# Side-chain swaps in a nanobody against a bacterial DUF2283 protein

The binder covers a patch of strands and loops on a bacterial DUF2283 domain-containing protein, where acidic side chains mingle with hydrophobic ones. Every structure and binding outcome here comes from computation, not measurement.

Target sequence: MNVRYDKEGDILYILSSEGPVKDTVEVGEDVFLEIGENNEIVGIEIWQARKNVFIELIRYIEDIKNSVEHKIAG

Starting nanobody: QVQLVESGGGLVQVGGSLRLSCVVSGSIENILIQGWYRQAPGKRREMVADIYSSDSTTYAGSVKGRFTISRDNAKKTSYLQMNNVKPEDTGVYYCRLKDKGMYWGQGTQVTVSS

Predicted structure:
Amino acid sequence: MNVRYDKEGDILYILSSEGPVKDTVEVGEDVFLEIGENNEIVGIEIWQARKNVFIELIRYIEDIKNSVEHKIAG
Amino acid sequence: QVQLVESGGGLVQVGGSLRLSCVVSGSIENILIQGWYRQAPGKRREMVADIYSSDSTTYAGSVKGRFTISRDNAKKTSYLQMNNVKPEDTGVYYCRLKDKGMYWGQGTQVTVSS
């Protein structure tokens, strides 16, 4: 599985295989599935990734960082 | 280094036609999707048309029957033929190419006037 971030489009792209794509299906606002020839999921696009993904991820990373700093200091 | 360069944008009257071109430079071995997207002022970027490696196509409902995506693999170029344009087609049009990564052009302005 390969994860890439397209900064210009603000899109997080998750690639599960490199097989051919035959269709793209919107499964939620800002979430798209890329469908392969055998109806398998080839990739996932999450648009507005800063809003939809990274804010929550950054909050989680800060919680881990604060927990580690407390443990090291203590 | 992969670059996408759009051309063909400009001013077009309602009901008119315009053809956009997107030329790809650089090394690309396995193109999965080539597409056209647009962004109107105050709106988010939206899909207009995709063409897949299988040559199947997907269009936004608002452009179906009016716009046609095509490509010439020998020239590394995709095209968006825009027919019977409407004021709501006004916006910046971006080409996109997807292989293992994702690449965007710089955009070309299309303005529909009456």

Numbering runs sequentially along each chain, with no antibody scheme. Residues belong to the binder unless marked as the target's. Each mutant is compared with the baseline, the best design so far.

## N30->Q/Y52->W

Is N30->Q/Y52->W an upgrade?

Prediction: No, a downgrade. In the baseline, CDR1's N30 grazes target E18, while CDR2's Y52 lies against target V21, K22 and D23 and hydrogen-bonds to target T24. Tryptophan lacks tyrosine's hydroxyl, but the mutant has no reliable pose, and neither swap is isolated.

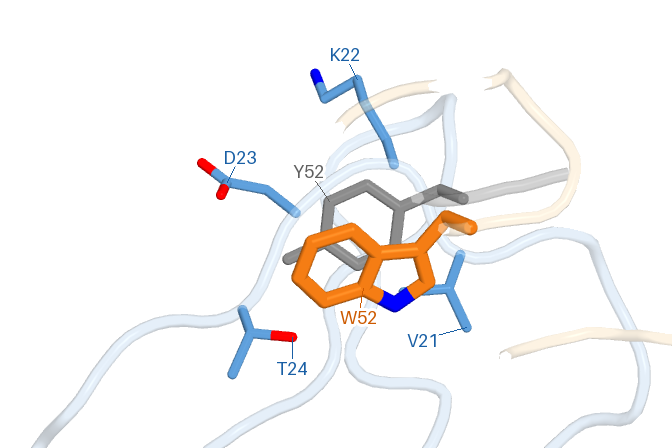
Y52->W beside target V21 to T24, with the old side chain gray, the new one orange and target residues blue. In every panel, a dashed line is a polar contact in that particular model; the text counts only contacts that most of the models share.

## L32->Y/Y52->Q

Can you tell me what L32->Y/Y52->Q does to affinity?

Prediction: Lowers it. CDR1's L32, which brushes target Y13, E18, G19 and V21, grows bulkier, while position 52 loses its ring. The mutant cannot be placed confidently, and either swap could be responsible.

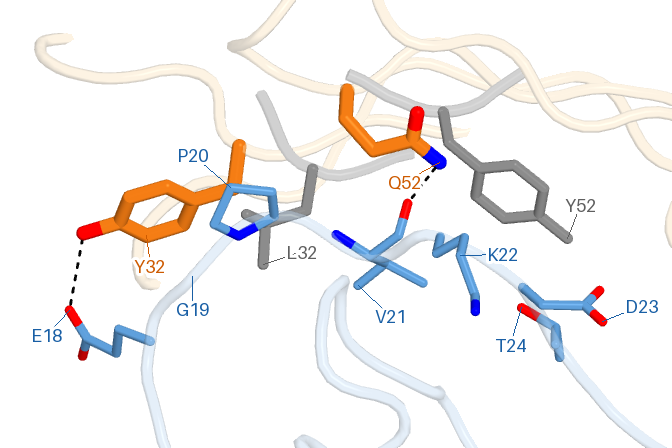
L32->Y/Y52->Q with target E18 to T24.

## D50->E/K100->Y

What does D50->E/K100->Y do to affinity?

Prediction: Raises it. CDR2's D50 hardly reaches target T24, whereas the longer glutamate hydrogen-bonds to it. In CDR3, Y100 gives up lysine's packing and salt bridge with target E18 but keeps the backbone hydrogen bond to target R4. Framework R44 also gains contact with target E29. The pair becomes the baseline.

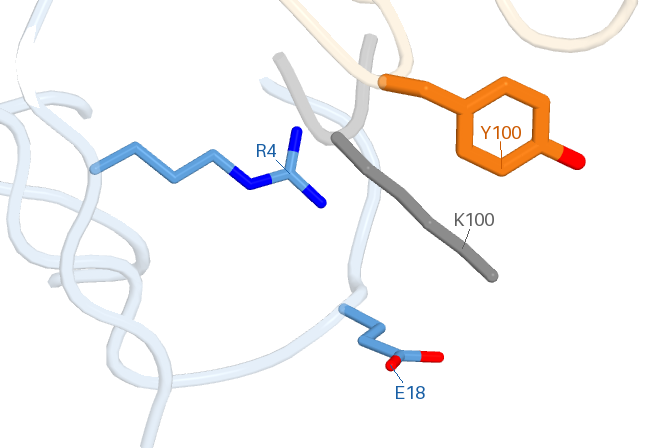
K100->Y with target R4 and E18.

## I33->T/R96->T

Suppose we introduce I33->T/R96->T: what happens to binding?

Prediction: Binding decreases sharply. In the baseline, CDR1's I33 rests against target E34, and CDR3's R96 forms a salt bridge with target E45. Threonine shrinks one hydrophobic side chain and removes the other's charge. No dependable pose emerges to separate their effects.

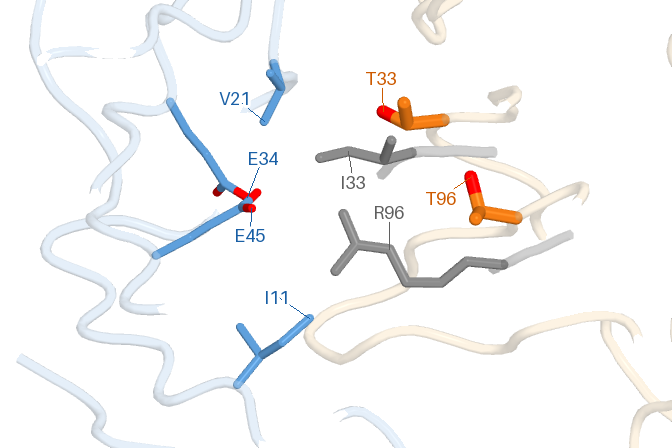
I33->T/R96->T with target I11, V21, E34 and E45.

## Y52->K/Y100->Q

How would you evaluate the effect of Y52->K/Y100->Q on affinity?

Prediction: Affinity decreases greatly, and the pose is uncertain. Y100's hydrogen bond to target R4 uses backbone, which glutamine retains. That makes Y52's lost ring the likelier cause, though this pair cannot prove it.

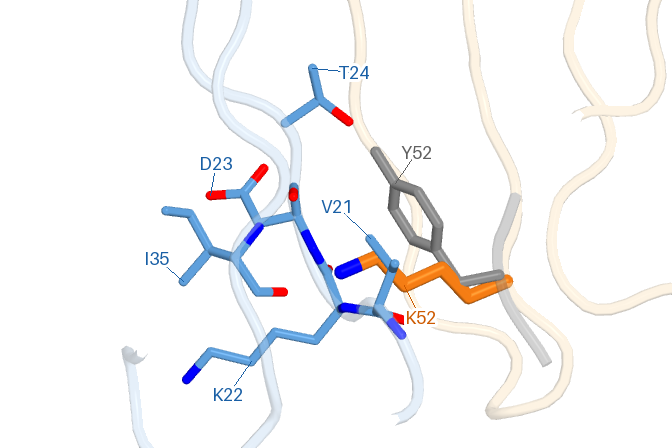
Y52->K, laid onto the earlier design's pose, with target V21 to T24 and I35.

## Y52->R

How does Y52->R affect recognition of the target?

Prediction: Recognition suffers badly, with no trustworthy pose. Here the swap stands alone. Arginine might pair with target D23, but charge apparently cannot replace tyrosine's fit along target V21 to T24.

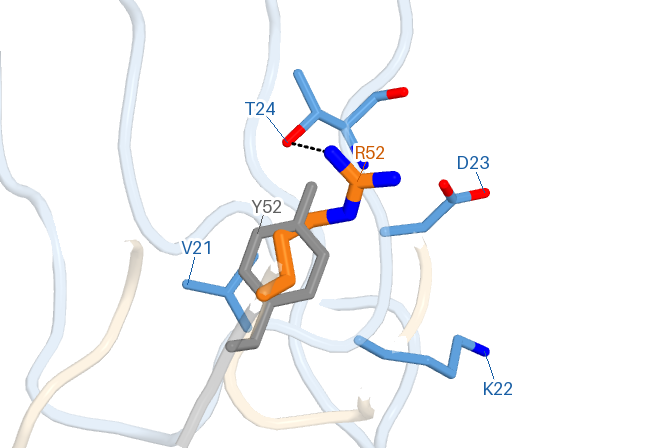
Y52->R with target V21 to T24.

## S54->D

Is S54->D an upgrade?

Prediction: No, a severe downgrade. CDR2's S54 only skims target V21 and E37. Aspartate may be repelled by that glutamate or may distort the loop; the mutant's placement is too uncertain to tell.

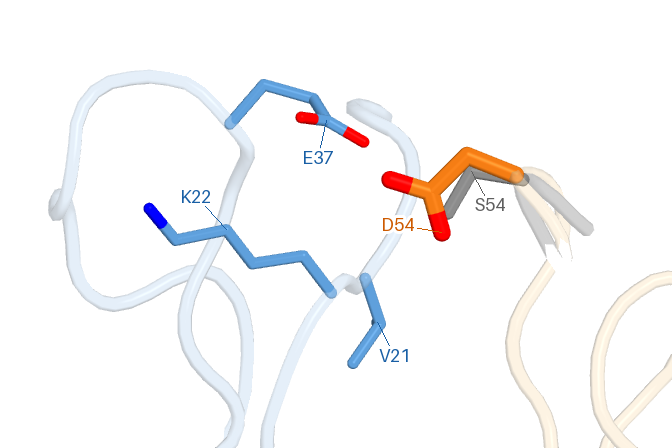
S54->D, laid onto the earlier design's pose, with target V21, K22 and E37.

## R96->N

Can you tell me what R96->N does to affinity?

Prediction: Raises it. The salt bridge to target E45 goes, and asparagine makes no lasting contact. Elsewhere, L32 meets target L15, Y52 settles against target T24, and framework R45 trades target W47 for a salt bridge with target E8. R44 loses target E29, and K98 its bridge to target E34. The shorter side chain may let the binder reseat. This is the new baseline.

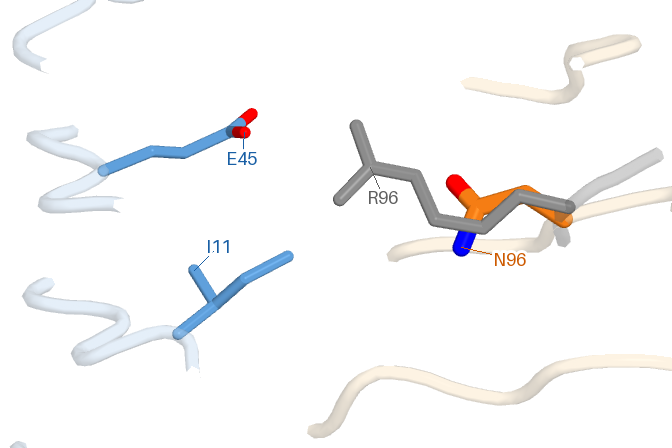
R96->N with target I11 and E45.

## L32->Y

What does L32->Y do to affinity?

Prediction: Lowers it. Tyrosine touches target L15 just as leucine does, but S53 and S54 lose hydrogen bonds to the backbone of target V21, and S54 leaves target K22. The larger ring probably nudges CDR2 away.

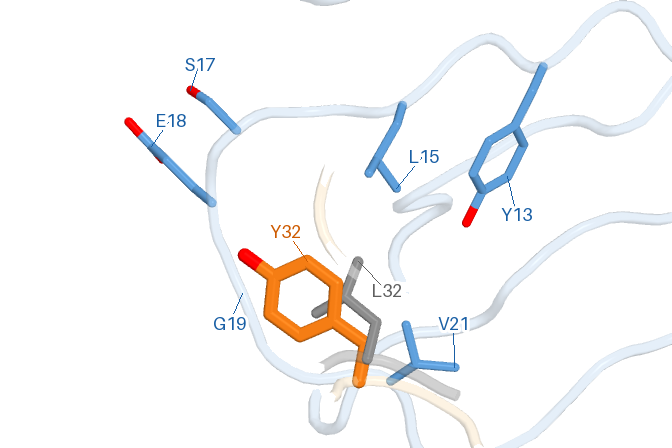
L32->Y with target Y13, L15, S17, E18, G19 and V21.

## M102->L

Suppose we introduce M102->L: what happens to binding?

Prediction: Binding decreases. At this CDR3 position both side chains lie against target D6, I11 and Y13, so the contacts do not explain the loss. Perhaps flexible methionine fits better than branched leucine.

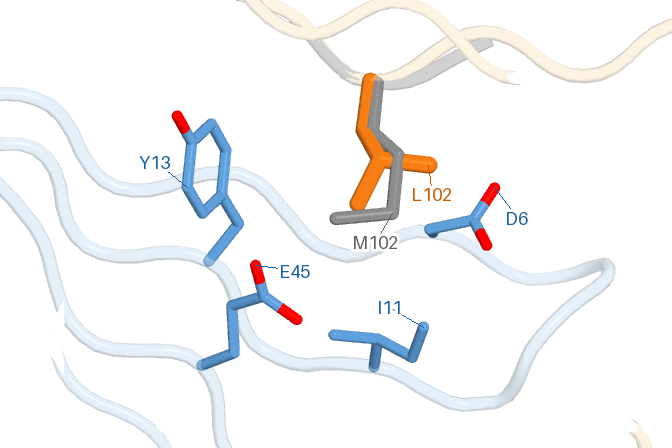
M102->L with target D6, I11, Y13 and E45.

## D99->E/G101->A

How would you evaluate the effect of D99->E/G101->A on affinity?

Prediction: Affinity increases. In CDR3, position 99 keeps its backbone hydrogen bond to target Y13, and alanine at 101 grazes target R4 as well as Y13. Y100 leaves target L15 and E18, rests against target R4 and gains a backbone hydrogen bond to target N2, while K98 leaves target Y13. The loop seems to resettle, though neither swap can claim the credit alone. Both join the baseline.

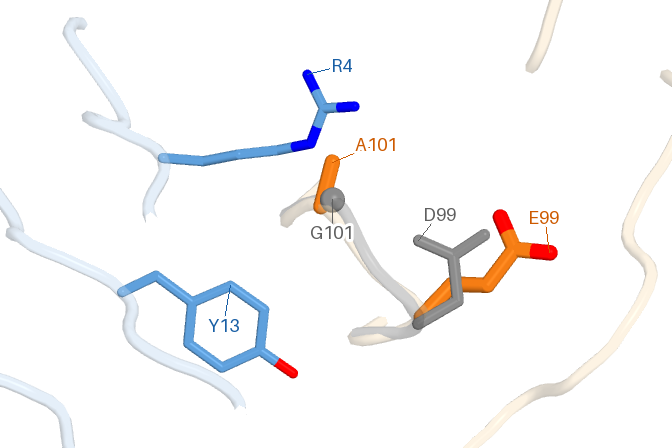
D99->E/G101->A with target R4 and Y13.

## Y100->H

How does Y100->H affect recognition of the target?

Prediction: Recognition looks essentially the same. Histidine loses the packing against target R4 but keeps the backbone hydrogen bond to target N2, suggesting that backbone matters more here. The baseline keeps tyrosine.

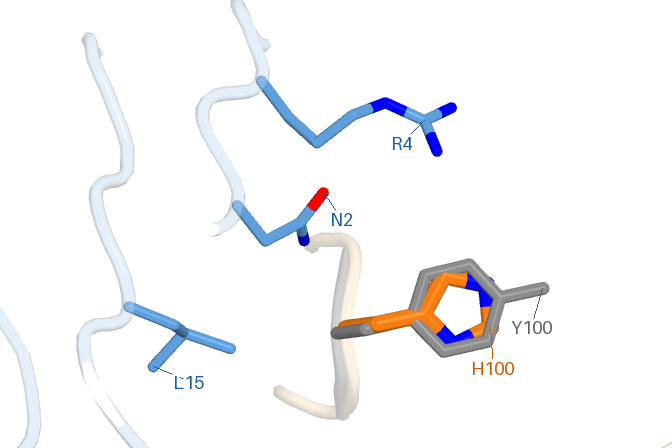
Y100->H with target N2, R4 and L15.

## S53->M/A101->P

Is S53->M/A101->P an upgrade?

Prediction: No, a major downgrade, without a credible pose. Baseline S53 hydrogen-bonds to the backbone of target V21, and A101 sits lightly by target R4 and Y13. Methionine removes a hydroxyl and proline constrains CDR3; either could do the damage.

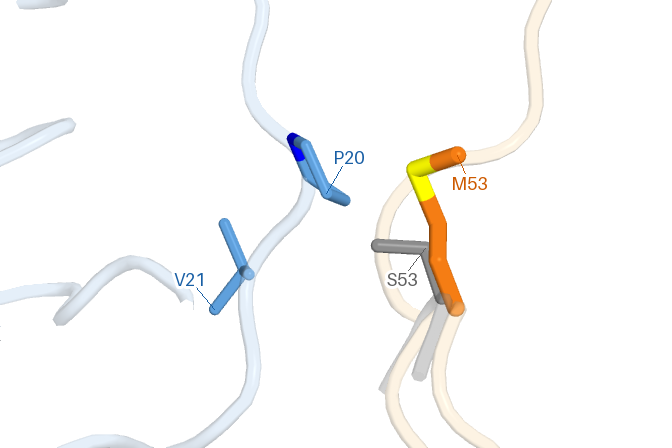
S53->M, laid onto the earlier design's pose, with target P20 and V21.

## I33->H

Can you tell me what I33->H does to affinity?

Prediction: Lowers it steeply, leaving the pose unresolved. Isoleucine nestles against target V21 and E34, where a polar ring probably fits poorly. The earlier threonine mutant is consistent with a need for hydrophobic packing here.

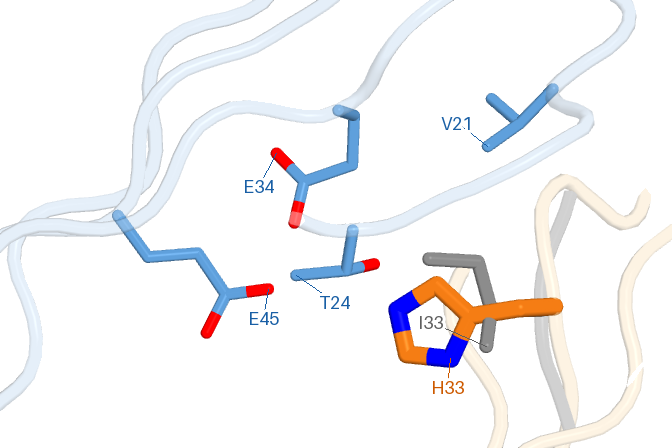
I33->H, laid onto the earlier design's pose, with target V21, T24, E34 and E45.

## S53->K/A101->W

What does S53->K/A101->W do to affinity?

Prediction: Lowers it drastically. Two small residues become large, one beside target V21 and the other beside target R4 and Y13. Crowding at either site is plausible, but there is no reliable pose to inspect.

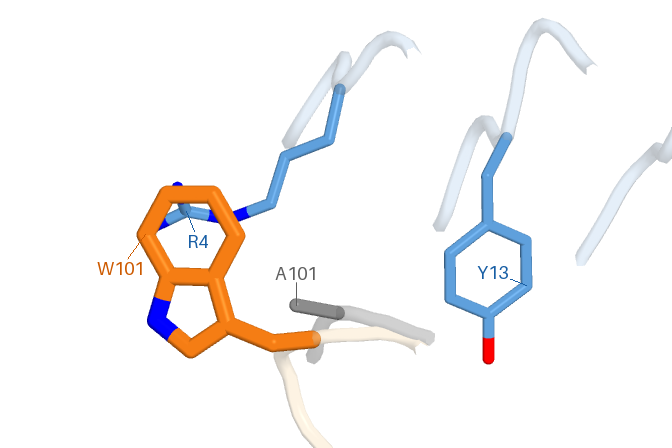
A101->W, laid onto the earlier design's pose, with target R4 and Y13.

## L32->R

Suppose we introduce L32->R: what happens to binding?

Prediction: Binding decreases sharply. Arginine keeps contact with target V21, adding a salt bridge to target E34 and a hydrogen bond to the backbone of target G19. However, it leaves target L15, and E99 and Y100 lose their backbone bonds to target Y13 and N2. As with tyrosine, extra bulk here seems to disturb another loop.

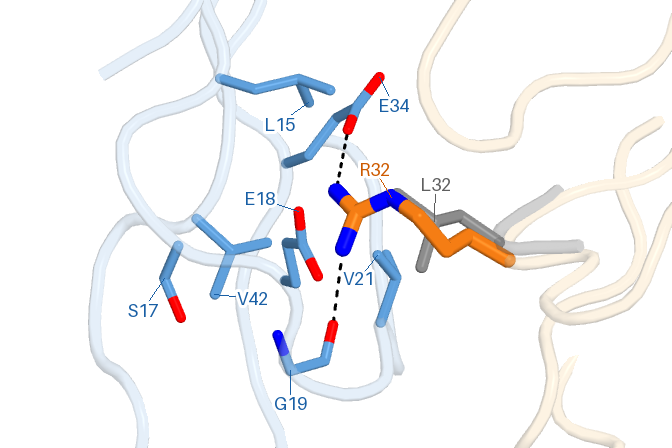
L32->R with target L15, S17, E18, G19, V21, E34 and V42.

## A101->Q

How would you evaluate the effect of A101->Q on affinity?

Prediction: Affinity increases. Alanine only brushes target R4 and Y13, whereas glutamine lies against target R4. Its flexible, uncharged side chain probably supplies reach without crowding. The baseline takes this swap.

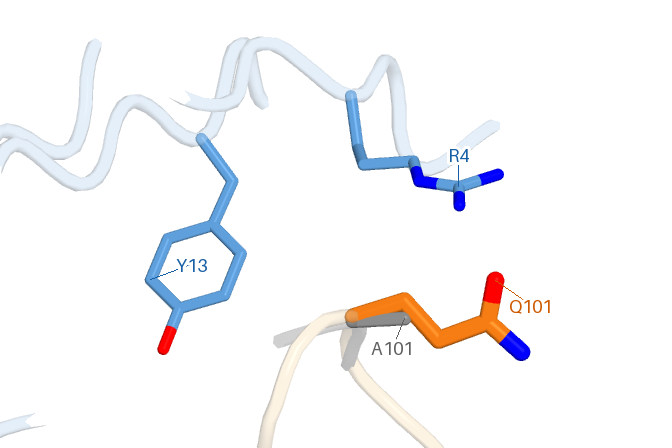
A101->Q with target R4 and Y13.

## Y52->N

How does Y52->N affect recognition of the target?

Prediction: Recognition suffers greatly, and no convincing pose remains. Asparagine can form hydrogen bonds, but it is probably too short to cover target V21 to T24 as tyrosine does.

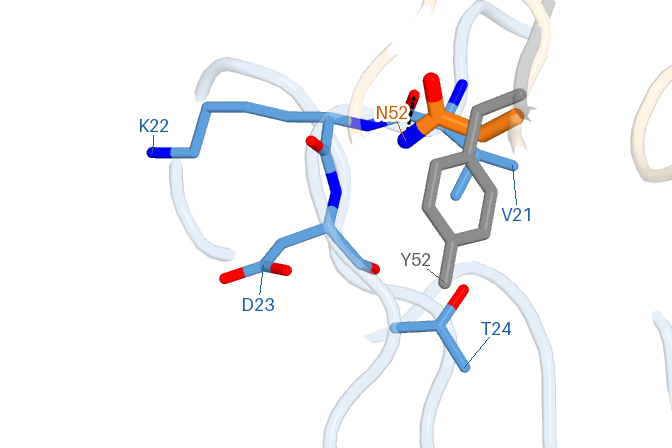
Y52->N with target V21 to T24.

## What the target asks of a binder

The best design carries D50->E/R96->N/D99->E/K100->Y/G101->Q. It is predicted to bind far better than the start, with moderate confidence in the modelled interface.

Final nanobody: QVQLVESGGGLVQVGGSLRLSCVVSGSIENILIQGWYRQAPGKRREMVAEIYSSDSTTYAGSVKGRFTISRDNAKKTSYLQMNNVKPEDTGVYYCNLKEYQMYWGQGTQVTVSS

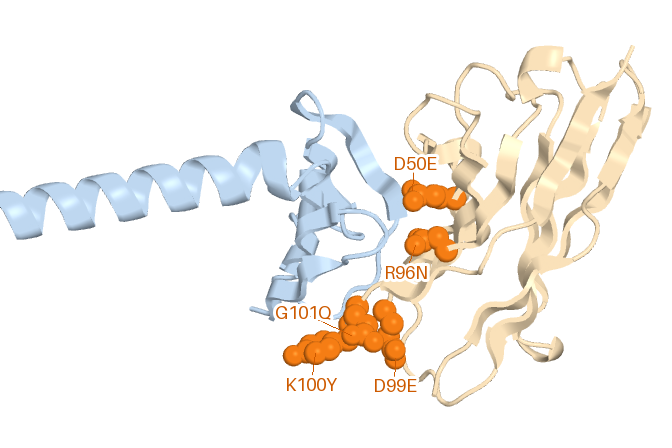
The final complex, with the target pale blue, the binder pale orange and side chains that differ from the start as orange spheres.

In CDR2, the predictions favor tyrosine at 52, spanning target V21 to T24; every mutant replacing it fares worse. They also favor keeping the small serines at 53 and 54 along the backbone of target V21. E50, adopted in a pair, reaches target T24, although it sits near the like charge of target E45. In CDR1, they favor aliphatic L32 and I33 against target L15, V21 and E34.

In CDR3, the favored arrangement has backbone bonds from 99 and 100 to target Y13 and N2, glutamine at 101 against target R4, and methionine at 102 over target D6, I11 and Y13. Neutral asparagine beats arginine at 96, leaving K98 to pair with target E45. Framework Y37, R44, R45 and W104, all untested, complete the interface at target W47, D30, E8 and D6.

The predictions argue against extra bulk at 32, a polar ring at 33, an acid at 54 and leucine at 102. They also caution against adding positive charge simply because the target is acidic: a new salt bridge may cost more in fit than it returns.